# Reading a minibinder interface through its mutants

The target is a 3CxxC-type domain-containing protein from Asteroidea.

Target sequence: MARIIRAVMEEDFDEPVDPRDIPREFAFQTVHGRALCRGCRKCKKSWSTYLAWLTLDLRGQRIAKSWQQKCQSCQTPNQLWFPPEELERMVAVAIERMWKLQDGTYVSGRGQNQDRPAPHLQSLCERCEYGRRKCWLGRGGGQ

Starting binder sequence: SVEEELDRLYEEKADELNADKSLSKEEKIKEMRKHYRKMRKEFPSGEDNAIILKVHQKYMPKLN

Predicted starting complex, target first:
């Protein structure tokens, strides 16, 4: 994870980035992406989602939290697996959001959610149940 | 004052970037982000960091 975060940040600046230069108030970014349960730990069923959440600590260059989702069949919470290229895309989204917050130009993407394909099942999502914000009520997330 | 000097430096940089017809708006934004890091190096105190952020946010919307 730290290698991915550094690589994306260094691409933006063409030089090494000191993580201490990241403002603390924007260092934690919560982003969503495509992920898999490769076999529920209880019922062994596999499934995928386009709305799995990570909270990234950009100053600490790590995943601060990987949000669980309950299996639709048995309600057992599971950790999800993110494909490496999806992780890279999610890190890039988090870093650009941090830059826009720093710039004072961030506009919540929440207004685009009316066209989402399938509804997110709040009762199955740890972030919706225990997080500070609901996944689609959070005004674009990350704040 | 530090704020007056930062405002002058940021205004000068914004005018320079906006006058450069070879740069896209996104390229101008990236150059101003580099300028932000330069200002933090030149004005490294914690009090100055808050001023830099305030001035940066004033000038970012002015890029064309």

Every binding outcome here comes from assessing a predicted interface, so structures and results alike are computed, not measured.

## R to G at position 33, K to R at position 34

What happens when the binder's second helix loses one arginine and gains another next door?

Result: Computed binding goes down relative to the starting design, which remains the reference, meaning the best design so far. Binder R33 forms salt bridges with target E96 and D103 and rests against W99, while binder K34 pairs with target D14. Glycine cannot supply those side-chain contacts, but the mutant has no reliable placement, and neither mutation can be blamed alone.

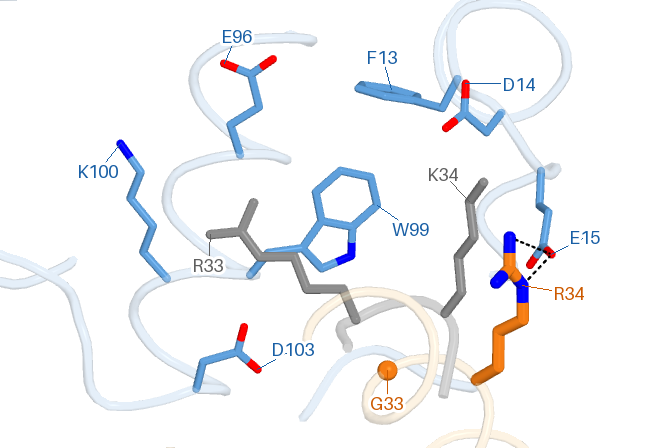
R to G at position 33 and K to R at position 34, with old side chains gray, new ones orange, and target residues including D14, W99 and D103 blue. The close-ups each come from a single predicted structure, whose polar contacts are dashed; some don't hold up in repeat predictions, and the text doesn't count them.

## I to V at position 29, Q to V at position 57

How does the binder respond to a valine in each of helices 2 and 3?

Result: Computed binding goes down. Binder I29 only grazes target D103, whereas binder Q57 hydrogen-bonds to the backbone of target L101 and Q102. Valine's side chain cannot make such bonds, a plausible cost, though the mutant's position is uncertain.

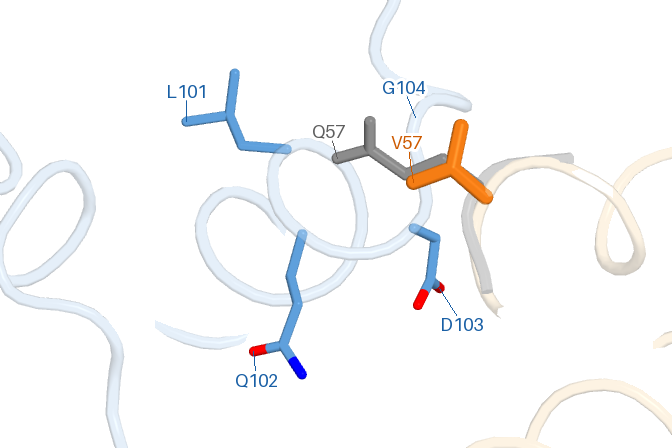
Q to V at position 57, with target L101, Q102, D103 and G104.

## R to I at position 33, R to E at position 40

What if two binder arginines give way to a hydrophobic residue and an acid?

Result: Computed binding goes down sharply, and no dependable complex emerges. Isoleucine cannot keep the salt bridges of binder R33. Binder R40 lies against target D21, so a glutamate there may also be repelled.

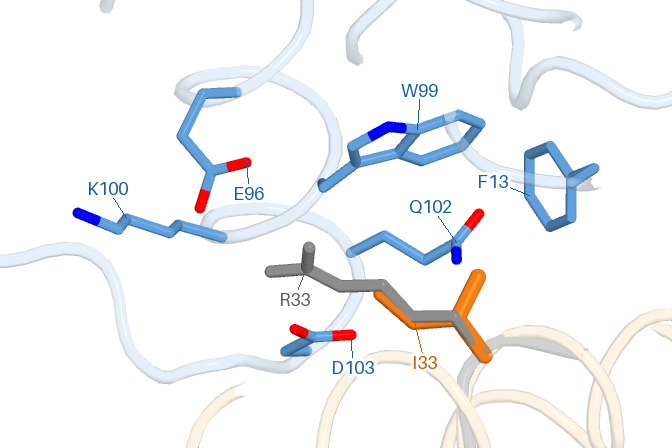
R to I at position 33, laid onto the earlier design's pose, with target E96, W99 and D103.

## Y to S at position 36, Q to Y at position 57

What does removing a tyrosine from helix 2 and adding one to helix 3 do?

Result: Computed binding goes far down. Binder Y36 leans on target Q102, whose backbone bonds to binder Q57. Shrinking one and replacing the other's amide with a bulky ring may disturb this shared patch, but the new arrangement is unresolved.

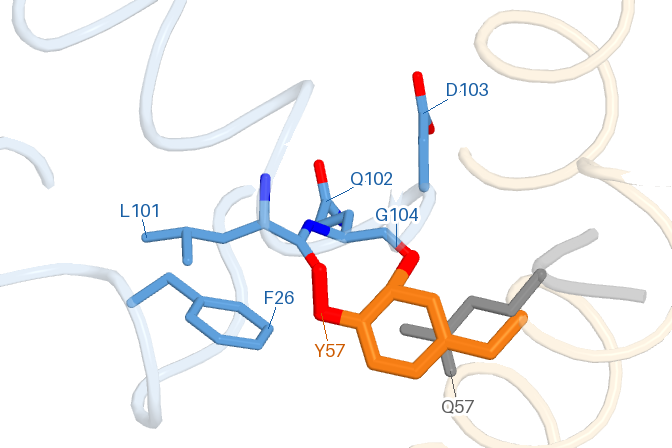
Q to Y at position 57, with target F26 and L101 through G104.

## R to Y at position 33, R to V at position 37

How do uncharged side chains fare at these helix 2 positions?

Result: They send computed binding steeply down, leaving no trustworthy binding geometry. Binder R37 touches target F13 and forms a salt bridge with E15. Removing it along with binder R33 probably weakens the attraction to this acidic surface.

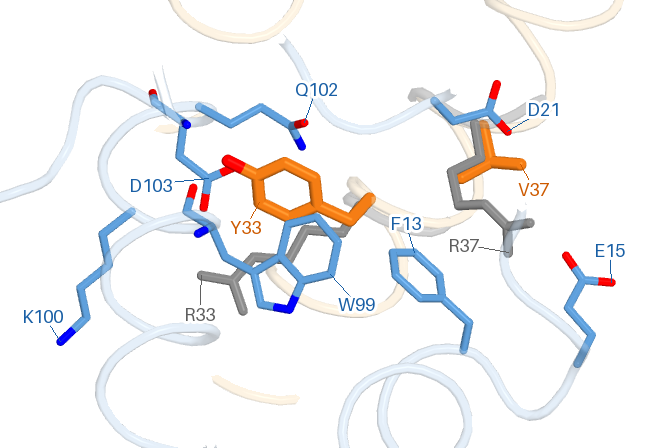
R to Y at position 33 and R to V at position 37, laid onto the earlier design's pose, with target E15, W99 and D103.

## R to N at position 33, L to Y at position 53

What follows from a shorter side chain in helix 2 and a larger one in helix 3?

Result: Computed binding goes down a long way. Neutral asparagine lacks the reach and charge of binder R33, and tyrosine may crowd the spot where binder L53 meets target Q102. With the docking uncertain, both explanations remain inferences.

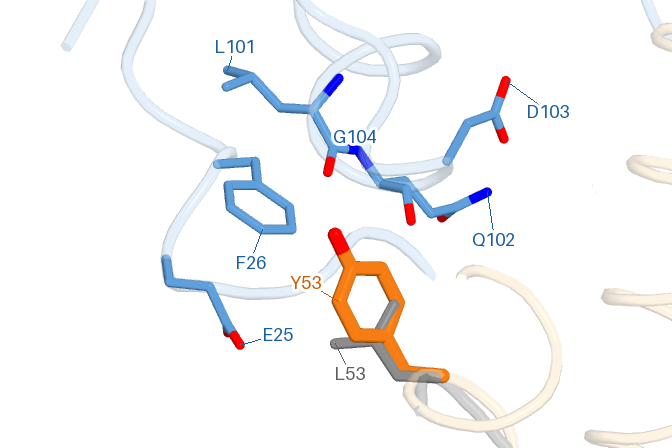
L to Y at position 53, laid onto the earlier design's pose, with target E25, F26 and Q102.

## K to V at position 34, Q to G at position 57

What changes when valine and glycine replace two polar binder residues?

Result: Computed binding goes down heavily, and the mutant cannot be placed with confidence. Valine cannot reproduce the salt bridge from binder K34 to target D14. Glycine removes the amide that bonds to the target backbone and could also loosen helix 3.

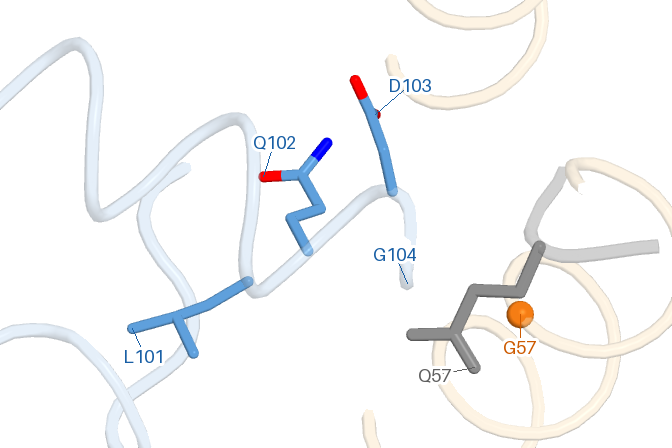
Q to G at position 57, with target L101 through G104.

## R to S at position 37, M to R at position 60

What if helix 2 gives up an arginine while helix 3 gains one?

Result: Computed binding goes up, and this mutant becomes the reference. Binder R37 contacted target F13 and E15; the small serine instead hydrogen-bonds to target D21. Binder R60 adds a salt bridge to target D103, which methionine only touched, and binder K34 switches from target D14 to E15. Both new side chains suit acidic partners, so the credit cannot be divided.

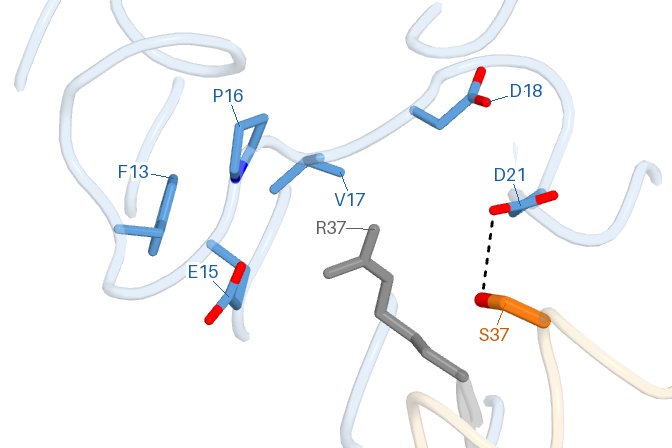
R to S at position 37, with target F13, E15 and D21.

## K to Y at position 30, S to N at position 37

How does helix 2 fare with a new ring and a new amide?

Result: Computed binding goes down markedly. Binder K30's salt bridge to target D14 gives way to a tyrosine hydrogen bond with target E15, and binder N37 touches target D21 without serine's hydrogen bond. These losses apparently outweigh gains at binder R40, which pairs with target E25 and escapes the like charge of target R59.

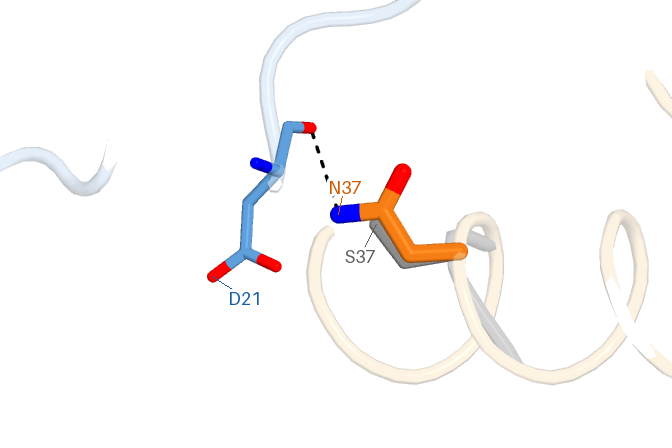
S to N at position 37, with the old binder laid onto the new pose beside target D21.

## K to N at position 30, K to H at position 41

What is the effect of exchanging two binder lysines for shorter polar residues?

Result: Computed binding goes down steeply, with no reliable complex to inspect. Binder K30 and K41 form salt bridges with target D14 and D21, respectively. Asparagine is neutral and histidine mostly so, making lost charge pairing a likely explanation.

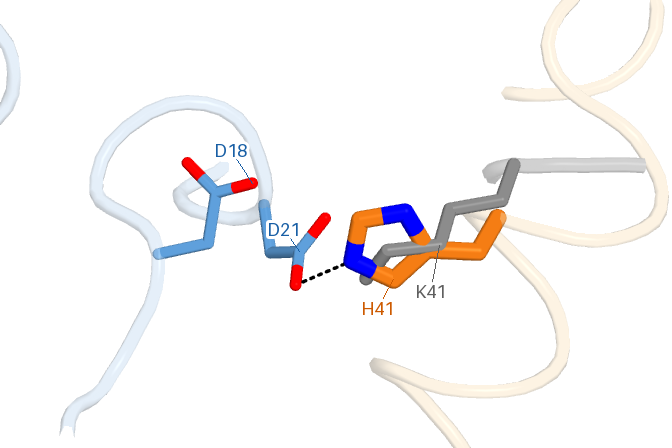
K to H at position 41, with target D18 and D21.

## S to I at position 37

How does a branched hydrophobic side chain compare with serine?

Result: It takes computed binding down. Binder I37 touches target F13 and D21 but cannot hydrogen-bond to the aspartate. Binder K34 loses its salt bridge to target E15, although binder R33 regains one with target E96. A small polar residue seems better suited here.

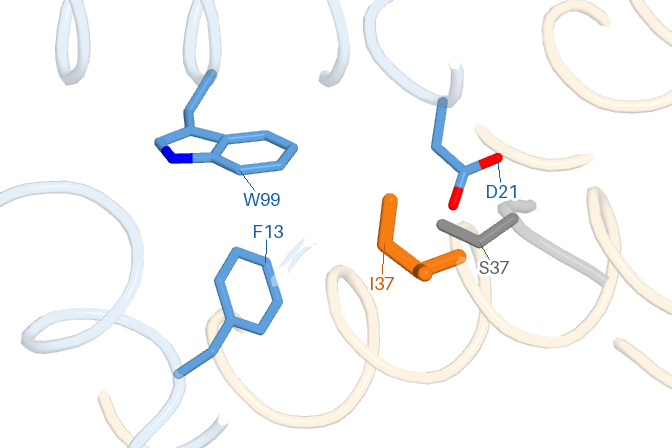
S to I at position 37, with target F13, D21 and W99.

## K to Y at position 34

What happens when this binder lysine alone turns aromatic?

Result: Computed binding goes down sharply. Binder Y34 still lies against target E15, but the salt bridge is gone. This single mutation suggests that touching the glutamate is not enough and that the positive charge matters.

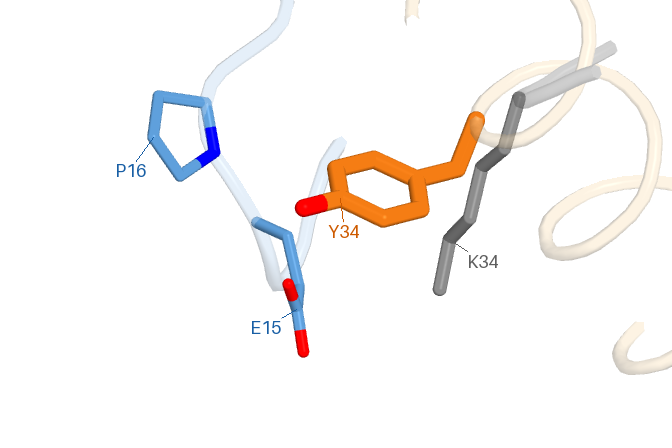
K to Y at position 34, with target E15 and P16.

## Y to Q at position 36

What does a flexible amide do in place of the binder's ring?

Result: Computed binding goes down. Binder Y36 rests against target P23 and Q102; glutamine gains a hydrogen bond to Q102 but gives up P23. Binder H56 also loses contact with target Q102, so the new bond may not repay the lost packing.

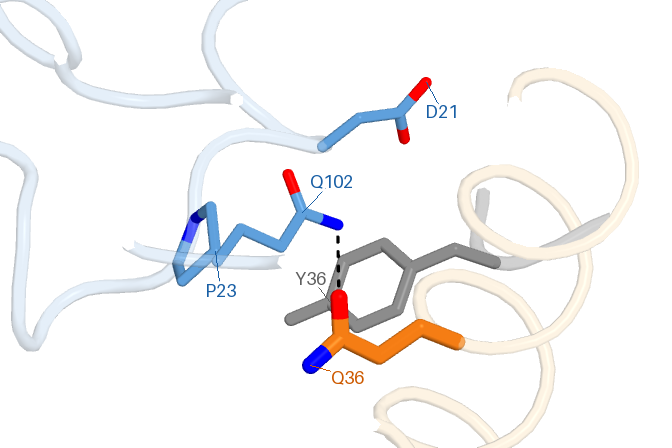
Y to Q at position 36, with target D21, P23 and Q102.

## I to K at position 29, L to V at position 53

How do an added charge and a shorter hydrophobic side chain combine?

Result: Together they send computed binding far down, and the binding geometry becomes uncertain. Binder L53 nestles against target F26 and Q102, which valine may not reach. Binder I29 has only a glancing contact with target D103, so the contacts say little about lysine's role.

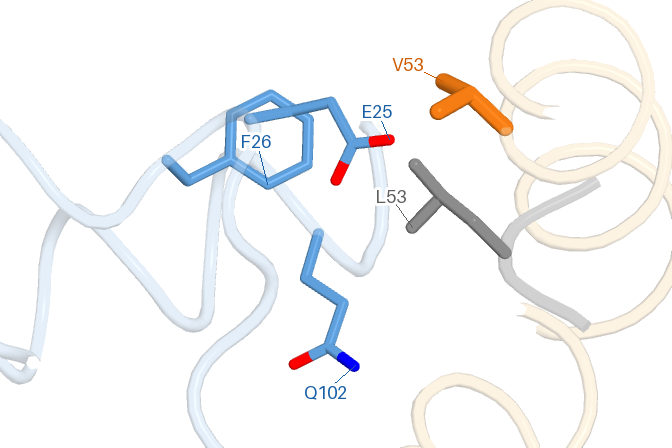
L to V at position 53, with target E25, F26 and Q102.

## R to Y at position 33, H to N at position 56

What if the binder's arginine becomes a ring while its histidine becomes an amide?

Result: Computed binding goes down by a wide margin. Target D103 receives a salt bridge from binder R33 and a hydrogen bond from binder H56. Changing both probably undermines that hold, though the prediction leaves the new contacts unsettled.

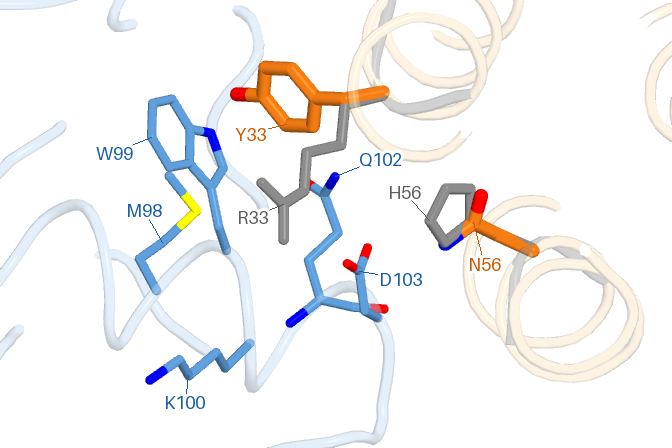
R to Y at position 33 and H to N at position 56, laid onto the earlier design's pose, with target W99, Q102 and D103.

## Y to N at position 36, R to M at position 60

What comes of a short amide in helix 2 and a return to methionine in helix 3?

Result: Computed binding goes up, and both mutations enter the reference. Binder N36 hydrogen-bonds to target Q102, while binder R40 takes up contact with target P23, formerly tyrosine's neighbor. Binder M60 touches target D103 without a salt bridge, and binder S37 loses its hydrogen bond to target D21, so neither bond appears essential. Glutamine at binder position 36 also bonded to target Q102 yet fared worse; asparagine's shorter reach may fit better, but its effect is not isolated.

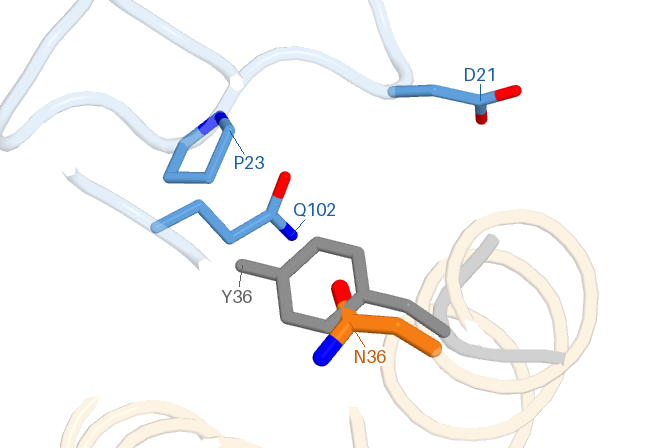
Y to N at position 36, with target D21, P23 and Q102.

## K to R at position 30

Does it matter which positive side chain the binder carries here?

Result: With arginine, computed binding goes up, giving a new reference. Binder K30 and R30 both form a salt bridge with target D14, so the contacts do not explain the gain. Arginine's longer reach and broader charged group may offer better geometry.

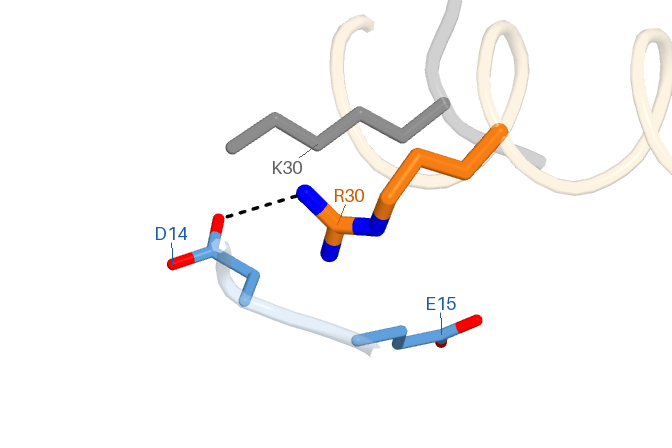
K to R at position 30, with target D14 and E15.

## R to Y at position 33, Q to N at position 57

How does a tyrosine in helix 2 combine with a shortened amide in helix 3?

Result: Computed binding goes down sharply, and the mutant has no dependable placement. Tyrosine cannot replace the salt bridge from binder R33 to target D103. Asparagine keeps the chemistry of binder Q57 but may fall short of the backbone of target L101 and Q102.

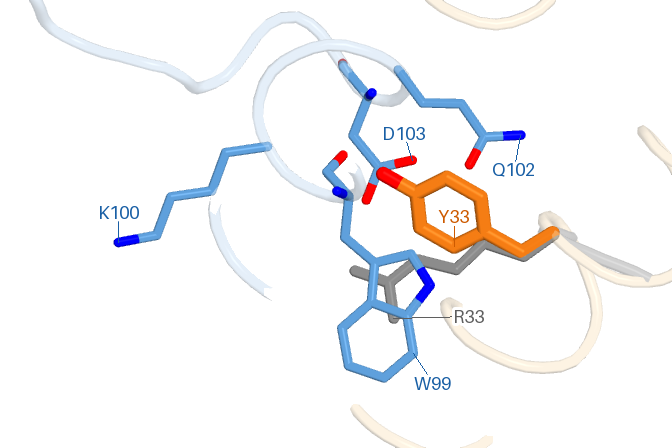
R to Y at position 33, laid onto the earlier design's pose, with target W99, K100, Q102 and D103.

## K to R at position 30, Y to N at position 36, R to S at position 37

The best design overall carries these three mutations, with binder position 60 back at its original methionine. Its computed binding is far above that of the start, and its interface is predicted with confidence.

Final binder sequence: SVEEELDRLYEEKADELNADKSLSKEEKIREMRKHNSKMRKEFPSGEDNAIILKVHQKYMPKLN

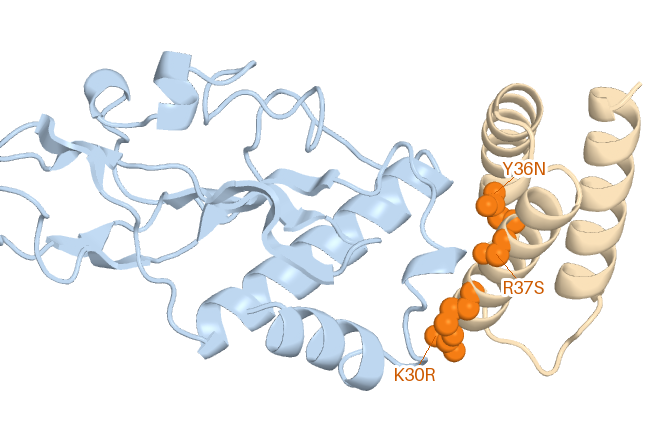
The whole final complex, with the target pale blue, the binder pale orange, and side chains that differ from the start as orange spheres.

## What this target wants from a binder

The predictions favor positive side chains along helix 2, facing the target's acids. Binder R30, R33, K34 and K41 pair with target D14, D103, E15 and D21, respectively, and binder R33 also rests against target W99. Single mutations support arginine over lysine at position 30 and lysine over tyrosine at position 34. Every mutant lacking binder R33 fares worse, although each carries a second change.

In the middle of that helix, the predictions favor compact polar residues: binder N36 bonds to target Q102, and binder S37 sits against target D21. Nearby, the long binder R40 reaches target P23 and the backbone of target D21.

On helix 3, the favored design keeps hydrophobic L53 against target F26 and Q102, and binder H56 and M60 around target D103. Binder Q57 supplies an amide long enough to bond to the backbone of target L101 and Q102.

The predictions argue against neutralizing the binder's four salt-bridging positions, placing a bulky hydrophobic residue at position 37, or using glutamine at position 36. Paired mutations also caution against replacing binder L53, H56 or Q57. An added hydrogen bond does not guarantee higher computed binding when charge pairing or packing is lost along the way.